Mutations in a minibinder against an SOS-response transcriptional repressor

The target is an SOS-response transcriptional repressor, or possibly one domain of it: MRNFKLKAFFTQNGIKLKDVAKDLKITESTFSQKINRKNGKDFTTREIKYLCEKYNLSSDNYFF

The starting minibinder has this sequence: DNPDDLDITLRRLGDGGTFLAIARNFKTGVTVSVTILVIPRGDRIVFIVRPAPSAKDPRAVRRFAEENRRRMRMVFREITHKRVTIEIQ

The two are predicted to dock like this:
């Protein structure tokens, strides 16, 4: 559920994953892995804080 | 206590609000694995922290959690903007 909501948010708002990855200072591949929960990749609390603040996301709805 | 000293990677386990978490204190270099159960309660949110099932030394993990309790509360308060309770089990 968490990953579907976040991915849908970016798609619905025309936000490119490449641009988000750049802001987080990670590769687009790493960011895709975090969103899709592949290869043990997950978001850190620093990344969650950044995303919630930048995009005005409720952490309860998107990460918890 | 500086919340920037602590970073936590969260992986959701199933649908029930439980996460596998890897918590690292950058000042000490210590890393532990915990499970965190997240219980939202309106304007409050409770994080129940336990040693991960795979932990080789649960007592050391609990000690880490106690030493970093305030840092965890600050980190999660900055993210949730809620009244945070950290409950260590």
């Amino acid at each position: 559920m968490r990953n579907f909501k976040l991915k849908a948010f970016f798609t619905q708002n025309g936000i490119k994953l490449k641009d988000v990855a750049k802001d987080l200072k990670i590769t687009e591949s790493t960011f895709s892995q975090k969103i899709n929960r592949k290869n043990g990749k997950d978001f850190t609390t620093r990344e969650i804080k950044y995303l919630c603040e930048k995009y005005n996301l409720s952490s309860d709805n998107y990460f918890f | 206590d500086n919340p920037d000293d602590l970073d936590i990677t969260l992986r959701r386990l199933g649908d029930g609000g439980t996460f596998l978490a890897i918590a690292r204190n950058f000042k000490t270099g210590v890393t532990v694995s915990v499970t965190i159960l997240v219980i939202p309660r309106g304007d409050r949110i409770v994080f129940i922290v336990r040693p991960a099932p795979s932990a080789k030394d649960p007592r050391a993990v609990r000690r880490f959690a106690e030493e970093n309790r305030r840092r965890m509360r600050m980190v999660f308060r900055e993210i949730t903007h809620k009244r945070v309770t950290i409950e260590i089990q």

Nothing here rests on experimental measurement, since structures and outcomes alike are predicted.

What happens when I79E puts a glutamate in the first helix of the starting design?

Predicted affinity is much lower. The binder's Ile79 nestles among target Thr45, Ile48, Lys49 and Phe64, and its backbone hydrogen bonds to target Ser59. The glutamate variant cannot be placed reliably on the target. A likely reason is the cost of burying a charge in largely nonpolar surroundings, even with a lysine nearby.

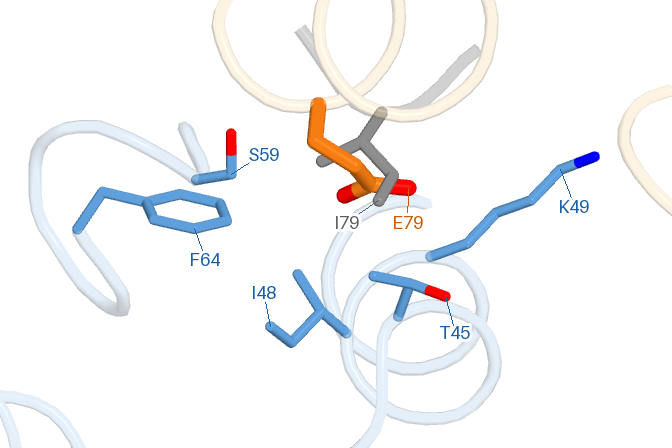
I79E is shown with the old side chain in gray, the new one in orange, and target Thr45, Ile48, Lys49, Ser59 and Phe64 in blue. Only one of the repeated predictions is pictured each time, with dashes for its possible hydrogen bonds; a bond that most other predictions lack is treated as absent in the text.

How does F19W, a larger aromatic ring on the binder's second strand, compare with the start?

It underperforms in silico. Phe19 rests against target Phe64, while tryptophan reaches target Phe63 as well. The contacts do not explain the loss, but they show that touching more of the target need not help.

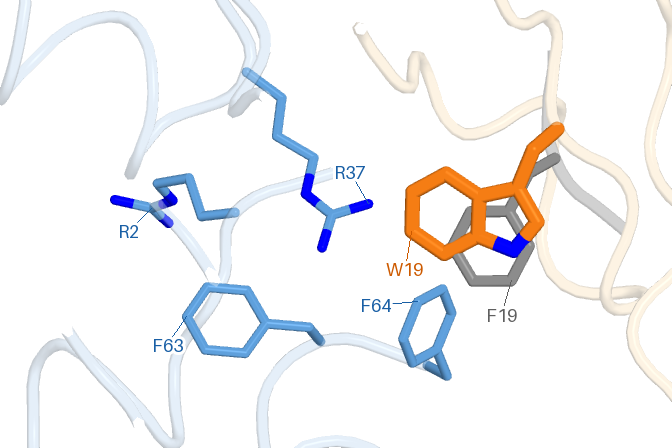
F19W is shown with target Arg2, Arg37, Phe63 and Phe64.

What does I79V do, trimming the helix side chain by one carbon?

Predicted affinity decreases. Valine meets the same target residues as isoleucine and keeps the backbone hydrogen bond to Ser59. The shorter side chain may simply fill the space less completely.

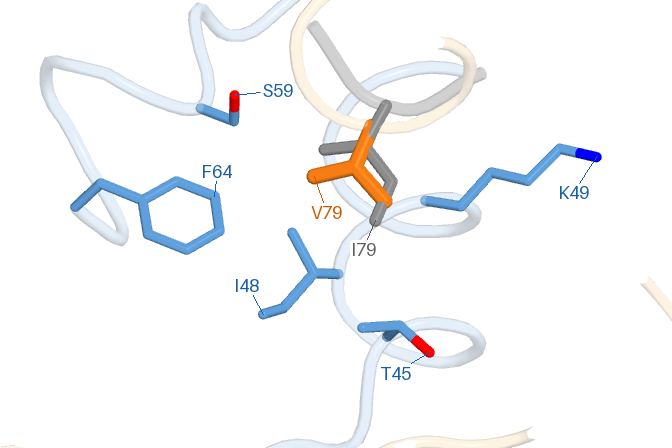
I79V is shown among target Thr45, Ile48, Lys49, Ser59 and Phe64.

What about F76T, a turn earlier in the same helix?

The calculation disfavors it. The binder's Phe76 lies against target Thr45 and Phe64, whereas threonine makes no lasting contact, probably because it is too short. A salt bridge appears between binder Asp7 and target Arg46 but does not seem to compensate.

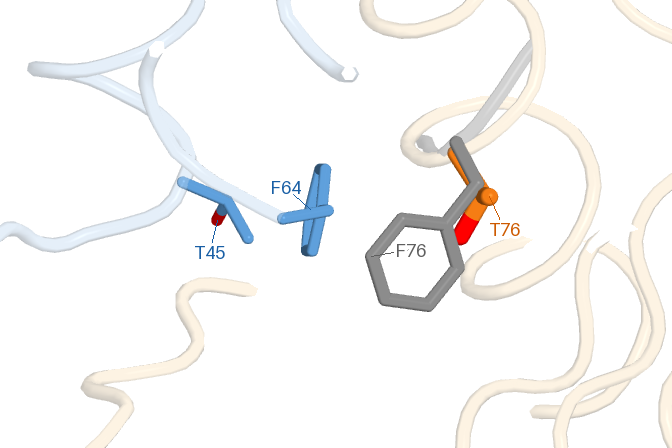
F76T is shown beside target Thr45 and Phe64.

How does the design respond to I79T, which has roughly valine's shape but carries a hydroxyl?

Predicted affinity falls sharply. Threonine still touches target Ile48 and Phe64 but loses Thr45, Lys49 and the bond to Ser59. The binder's first strand changes too: Asp7 and Ile8 give up hydrogen bonds to the target's Thr45–Arg46 segment, although Asp7 gains a salt bridge to target Arg46 and binder Arg12 settles against Phe64. Since valine costs less, polarity probably adds to the penalty for small size.

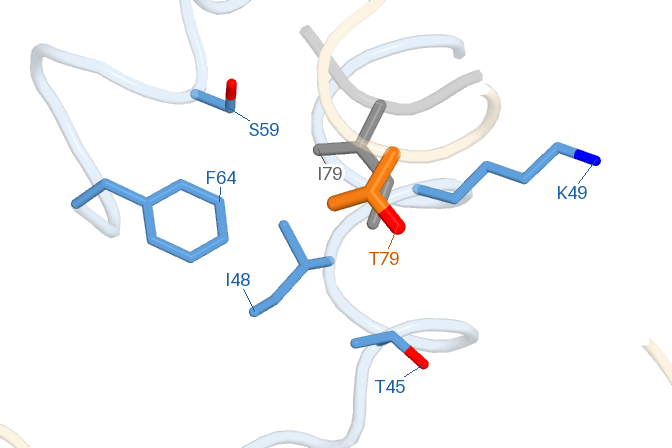
I79T is shown with target Thr45, Ile48, Lys49, Ser59 and Phe64.

What comes of L10F+R12H+F26L, which alters the first strand and a loop together?

The combination is strongly disfavored by the calculation. Binder Phe10 keeps leucine's backbone pairing with target Phe43 and its contact with Phe64, adding a backbone bond to Asp42 and contacts with Thr45 and Ile48. Binder His12 leans on target Arg37 but lacks arginine's hydrogen bonds to Arg37 and the Phe64 backbone. Binder Leu26 only grazes target Arg46, where phenylalanine made firmer contact, and binder Asp7 also loses its hold on Arg46. No single mutation can be blamed.

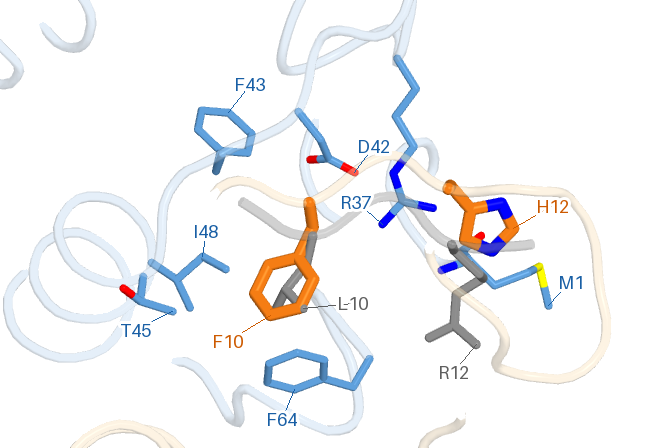
L10F and R12H are shown with target Met1, Arg37, Asp42, Phe43, Thr45, Ile48 and Phe64.

How does D4H+F19G+F47V fare?

Its predicted affinity is lower than that of the start. In the binder's opening loop, His4 keeps aspartate's backbone hydrogen bond to target Arg46. Gly19 and Val47, on the second and fourth strands, lose the contacts their phenylalanines made with target Phe64, and binder Arg12 no longer bonds to that residue's backbone. Stripping the packing around Phe64 is a plausible cause, though this step does not isolate it.

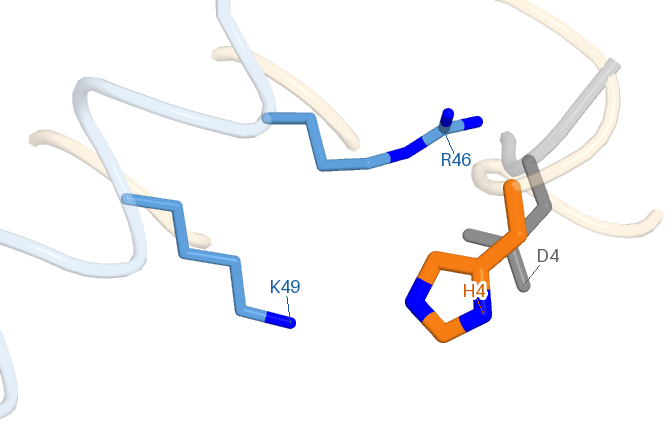
D4H is shown with target Arg46 and Lys49.

What is the effect of K82M, in the loop after the helix?

This variant underperforms in silico. The binder's Lys82 forms a salt bridge with target Asp60, while methionine, similar in length but uncharged, finds no stable partner. The charge therefore appears to be what counts, and the start remains the current lead.

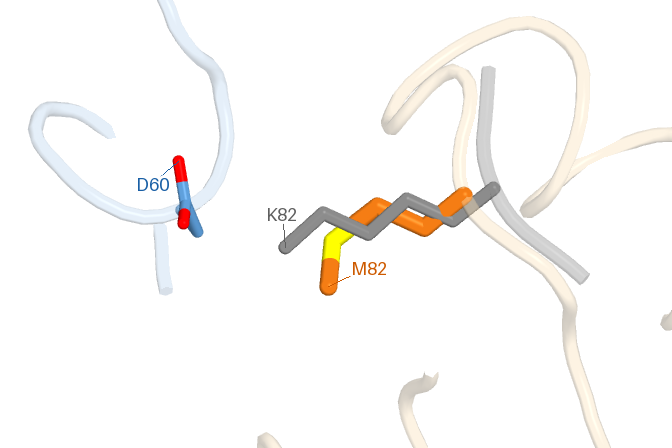
K82M is shown beside target Asp60.

What happens when D7E lengthens an acidic side chain on the first strand?

Predicted affinity increases, and this variant becomes the current lead. Asp7 hydrogen bonds to target Thr45 and to the backbone of Thr45 and Arg46. Glu7 trades those bonds for a salt bridge with Arg46 while still lying against target Thr44 and Arg46. The extra carbon may let the opposite charges meet more comfortably. Elsewhere, binder Arg12 gains contact with target Arg37, and binder Phe26 eases away from Arg46.

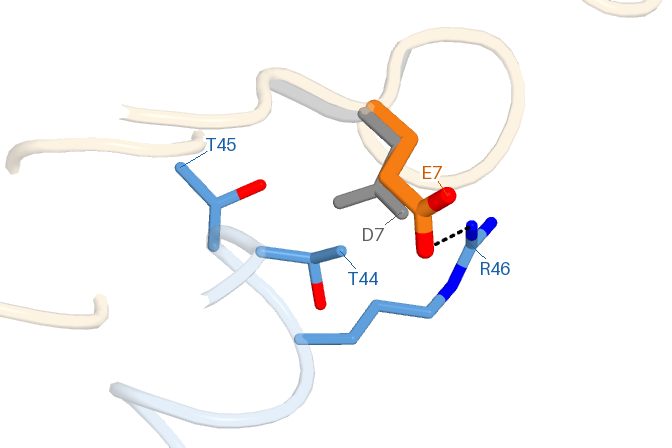
D7E is shown with target Thr44, Thr45 and Arg46.

How does E7N+L10Y+K82G compare with this new lead?

Predicted affinity is far lower, and no dependable bound arrangement emerges. The mutations remove the binder charges that paired with target Arg46 and Asp60, and put a bulky, hydroxyl-bearing ring where Leu10 met target Phe64. Each could contribute, but their effects cannot be separated.

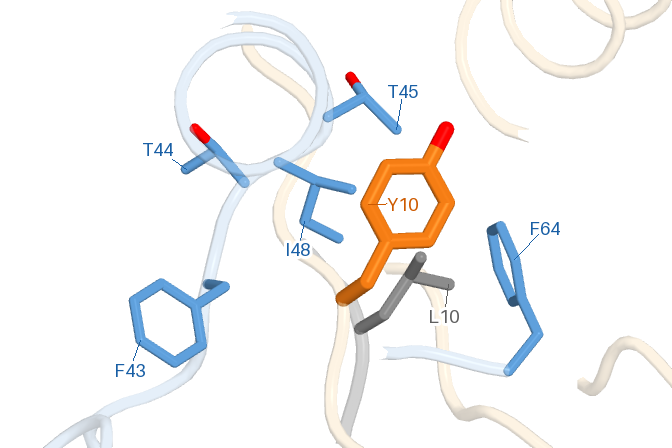
L10Y is laid onto the earlier design's pose, with target Phe43, Thr44, Thr45, Ile48 and Phe64.

What does the calculation make of R11H+R12Q+V75Y?

It strongly disfavors the set. In the current lead, binder Arg11 forms a salt bridge with target Asp42, binder Arg12 bonds to the backbone of target Phe63 and Phe64, and Val75 in the binder's helix touches target Thr45. The variant's placement is too uncertain to give new contacts. Losing the salt bridge and crowding Thr45 are both possible explanations.

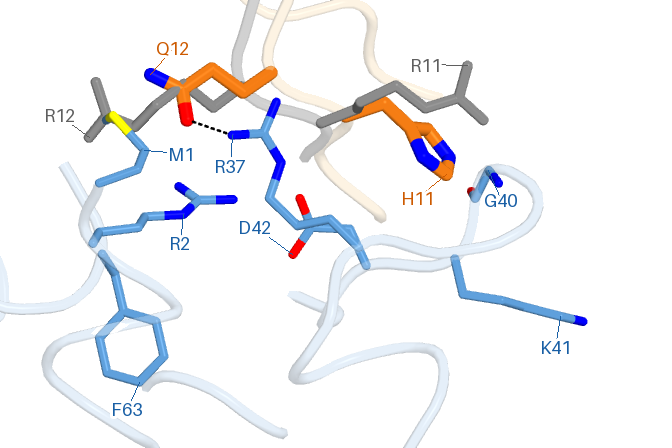
R11H and R12Q are shown with target Met1, Arg2, Arg37, Gly40, Lys41, Asp42 and Phe63.

What follows when I79W brings a large aromatic side chain to the helix?

Predicted affinity drops steeply, and the binder has no trustworthy position on the target. Tryptophan is hydrophobic, but probably too bulky for the space isoleucine occupies among target Thr45, Ile48, Lys49 and Phe64.

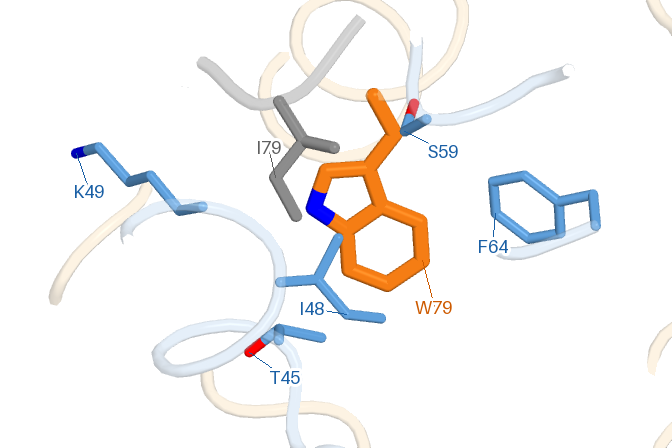
I79W is shown with target Thr45, Ile48, Lys49, Ser59 and Phe64.

How does F26M, a flexible chain in place of a loop's aromatic ring, perform?

It underperforms the current lead in silico. Binder Phe26 only brushes target Arg46 in this background, and methionine makes fuller contact with it. The contacts leave the result unexplained.

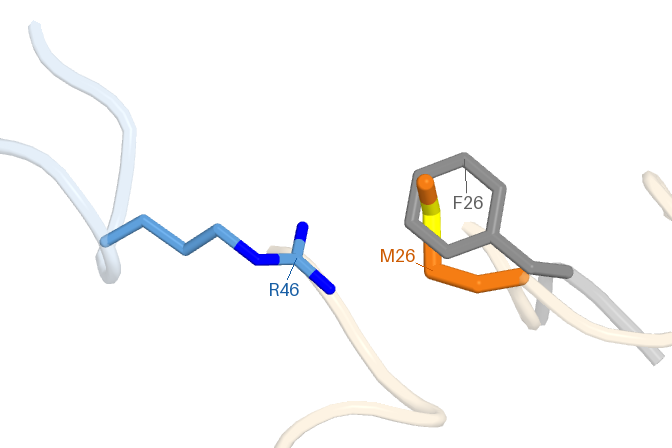
F26M is shown beside target Arg46.

What about I79L, which keeps the same atoms and moves the branch point?

Predicted affinity is much lower. Leucine retains isoleucine's target neighbors and the backbone bond to Ser59. However, binder Val38 loses contact with target Phe64 and binder Glu78 no longer lies against target Lys49, while binder Phe26 regains target Arg46. The different branching may shift how the helix sits, although these changes hardly account for so large a loss.

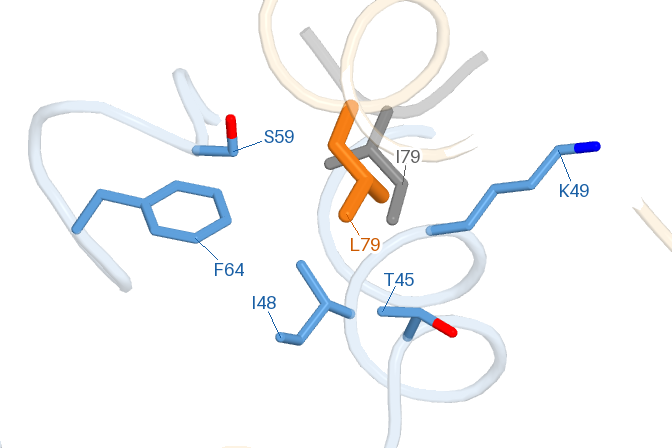
I79L is shown among target Thr45, Ile48, Lys49, Ser59 and Phe64.

How does I79Y fare at the same position?

It underperforms by a wide margin in silico. No reliable complex is obtained, so tyrosine's contacts are unknown. As with tryptophan, a rigid ring is probably a poor match for isoleucine's niche between target Thr45 and Phe64.

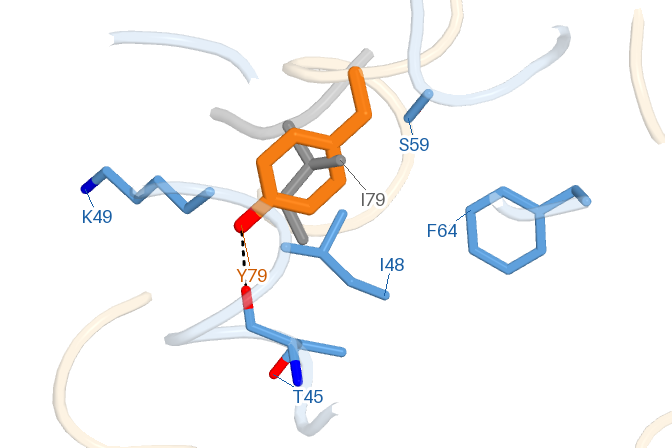
I79Y is shown with target Thr45, Ile48, Lys49, Ser59 and Phe64.

What does E7H do to the first strand?

It lowers predicted affinity. Histidine touches target Arg46 and hydrogen bonds to it, but glutamate's salt bridge and its contact with target Thr44 disappear. Binder Ile8 also loses a hydrogen bond to target Thr45, and binder Thr9 parts from target Asp42. New contacts from binder Leu10 and Phe76 to Thr45 do not offset this, suggesting that a negative charge suits the position better.

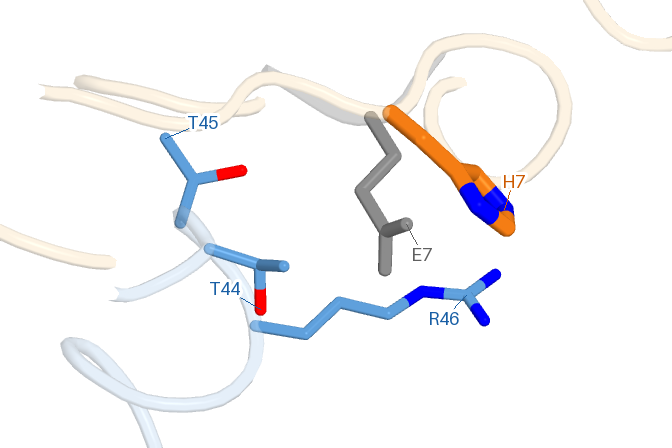
E7H is shown with target Thr44, Thr45 and Arg46.

What happens when R12V puts a small, uncharged residue farther along that strand?

The calculation favors it, and it joins Glu7 in the current lead. Binder Arg12 hydrogen bonds to the backbone of target Phe63 and Phe64, but holds its positive charge close to target Arg2 and Arg37. Valine gives up those bonds and the Arg2 contact while still touching Arg37. Relief of charge repulsion probably outweighs what is lost.

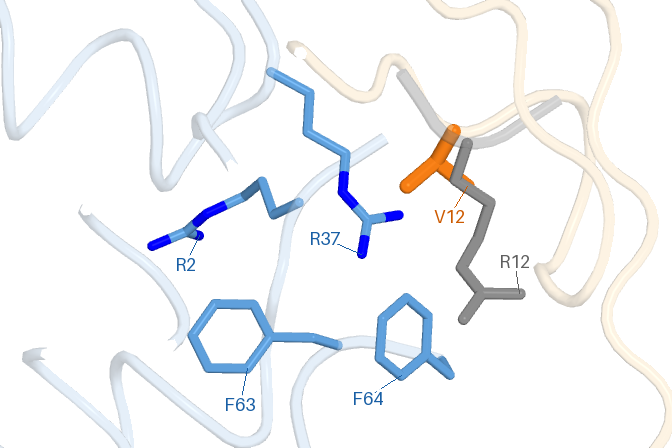
R12V is shown with target Arg2, Arg37, Phe63 and Phe64.

How does V12P+I45S+E78Q compare with that design?

It outperforms it in silico, and all three mutations are kept. Binder Pro12 touches target Arg37 as valine did, and Ser45 on the binder's fourth strand, like isoleucine before it, scarcely reaches target Asp60. In the helix, Gln78 stays against target Lys49, with a hydrogen bond replacing glutamate's salt bridge. The binder loop after position 12 now engages: Gly14 bonds through its backbone to target Arg37, and Asp15 forms a salt bridge with Arg37 and touches target Met1. Proline may help orient this loop, but the gain belongs to the set as a whole.

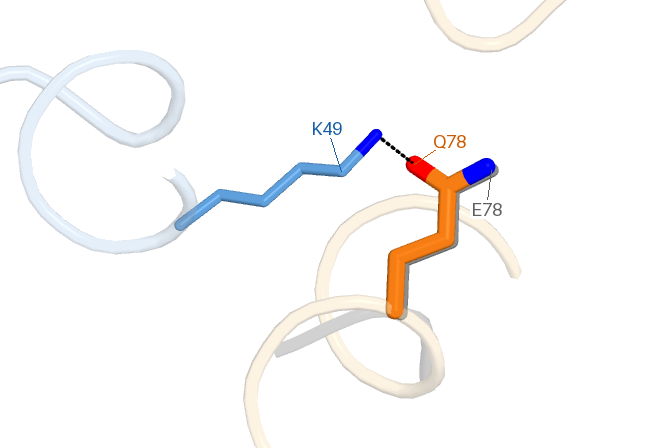
E78Q is shown beside target Lys49.

Which design comes out best overall?

It is the product of that step, which differs from the start by D7E+R12P+I45S+E78Q. Its predicted affinity is far higher than the start's, and its interface is modelled with confidence.

Its sequence is: DNPDDLEITLRPLGDGGTFLAIARNFKTGVTVSVTILVIPRGDRSVFIVRPAPSAKDPRAVRRFAEENRRRMRMVFRQITHKRVTIEIQ

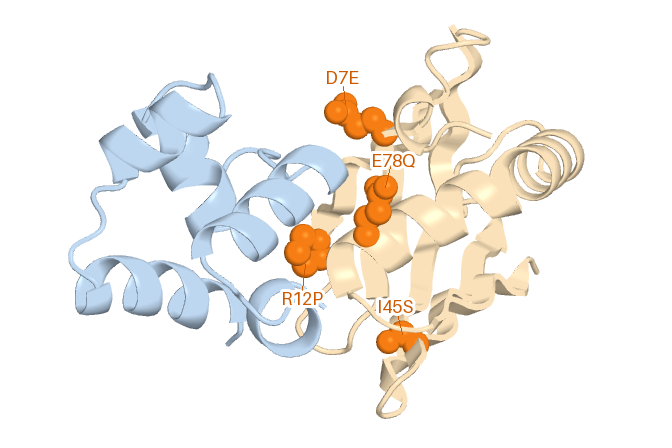
The whole final complex is shown with the target in pale blue, the binder in pale orange, and the side chains that differ from the start as orange spheres.

What does this target want from a binder?

The predictions favor a binder strand whose backbone, at Ile8 and Leu10, pairs with target Thr45 and Phe43, next to a hydrophobic cradle for target Phe64. Binder Leu10, Phe19, Val38, Phe47, Phe76, Ile79 and Thr80 line that cradle. Position 79 appears to need a nonpolar side chain that branches next to the backbone: isoleucine does best, valine is the least costly substitute, and leucine, threonine, glutamate, tyrosine and tryptophan all do far worse. Phenylalanine is preferred to tryptophan at 19, to threonine at 76 and, outside the cradle, to methionine at 26.

Around this core, the predictions favor complementary charges. Single mutations support binder Glu7 facing target Arg46 and binder Lys82 facing target Asp60. The final model also pairs binder Arg11 with target Asp42 and binder Asp15 with target Arg37, though neither pairing is tested alone. At binder position 12, a compact, uncharged residue is favored over arginine, while Pro12, Ser45 and Gln78 are supported only as a group. The changes to avoid, by these calculations, are reshaping Ile79, thinning the packing around target Phe64, removing the charges at binder positions 7 and 82, and placing a positive charge beside target Arg2 and Arg37.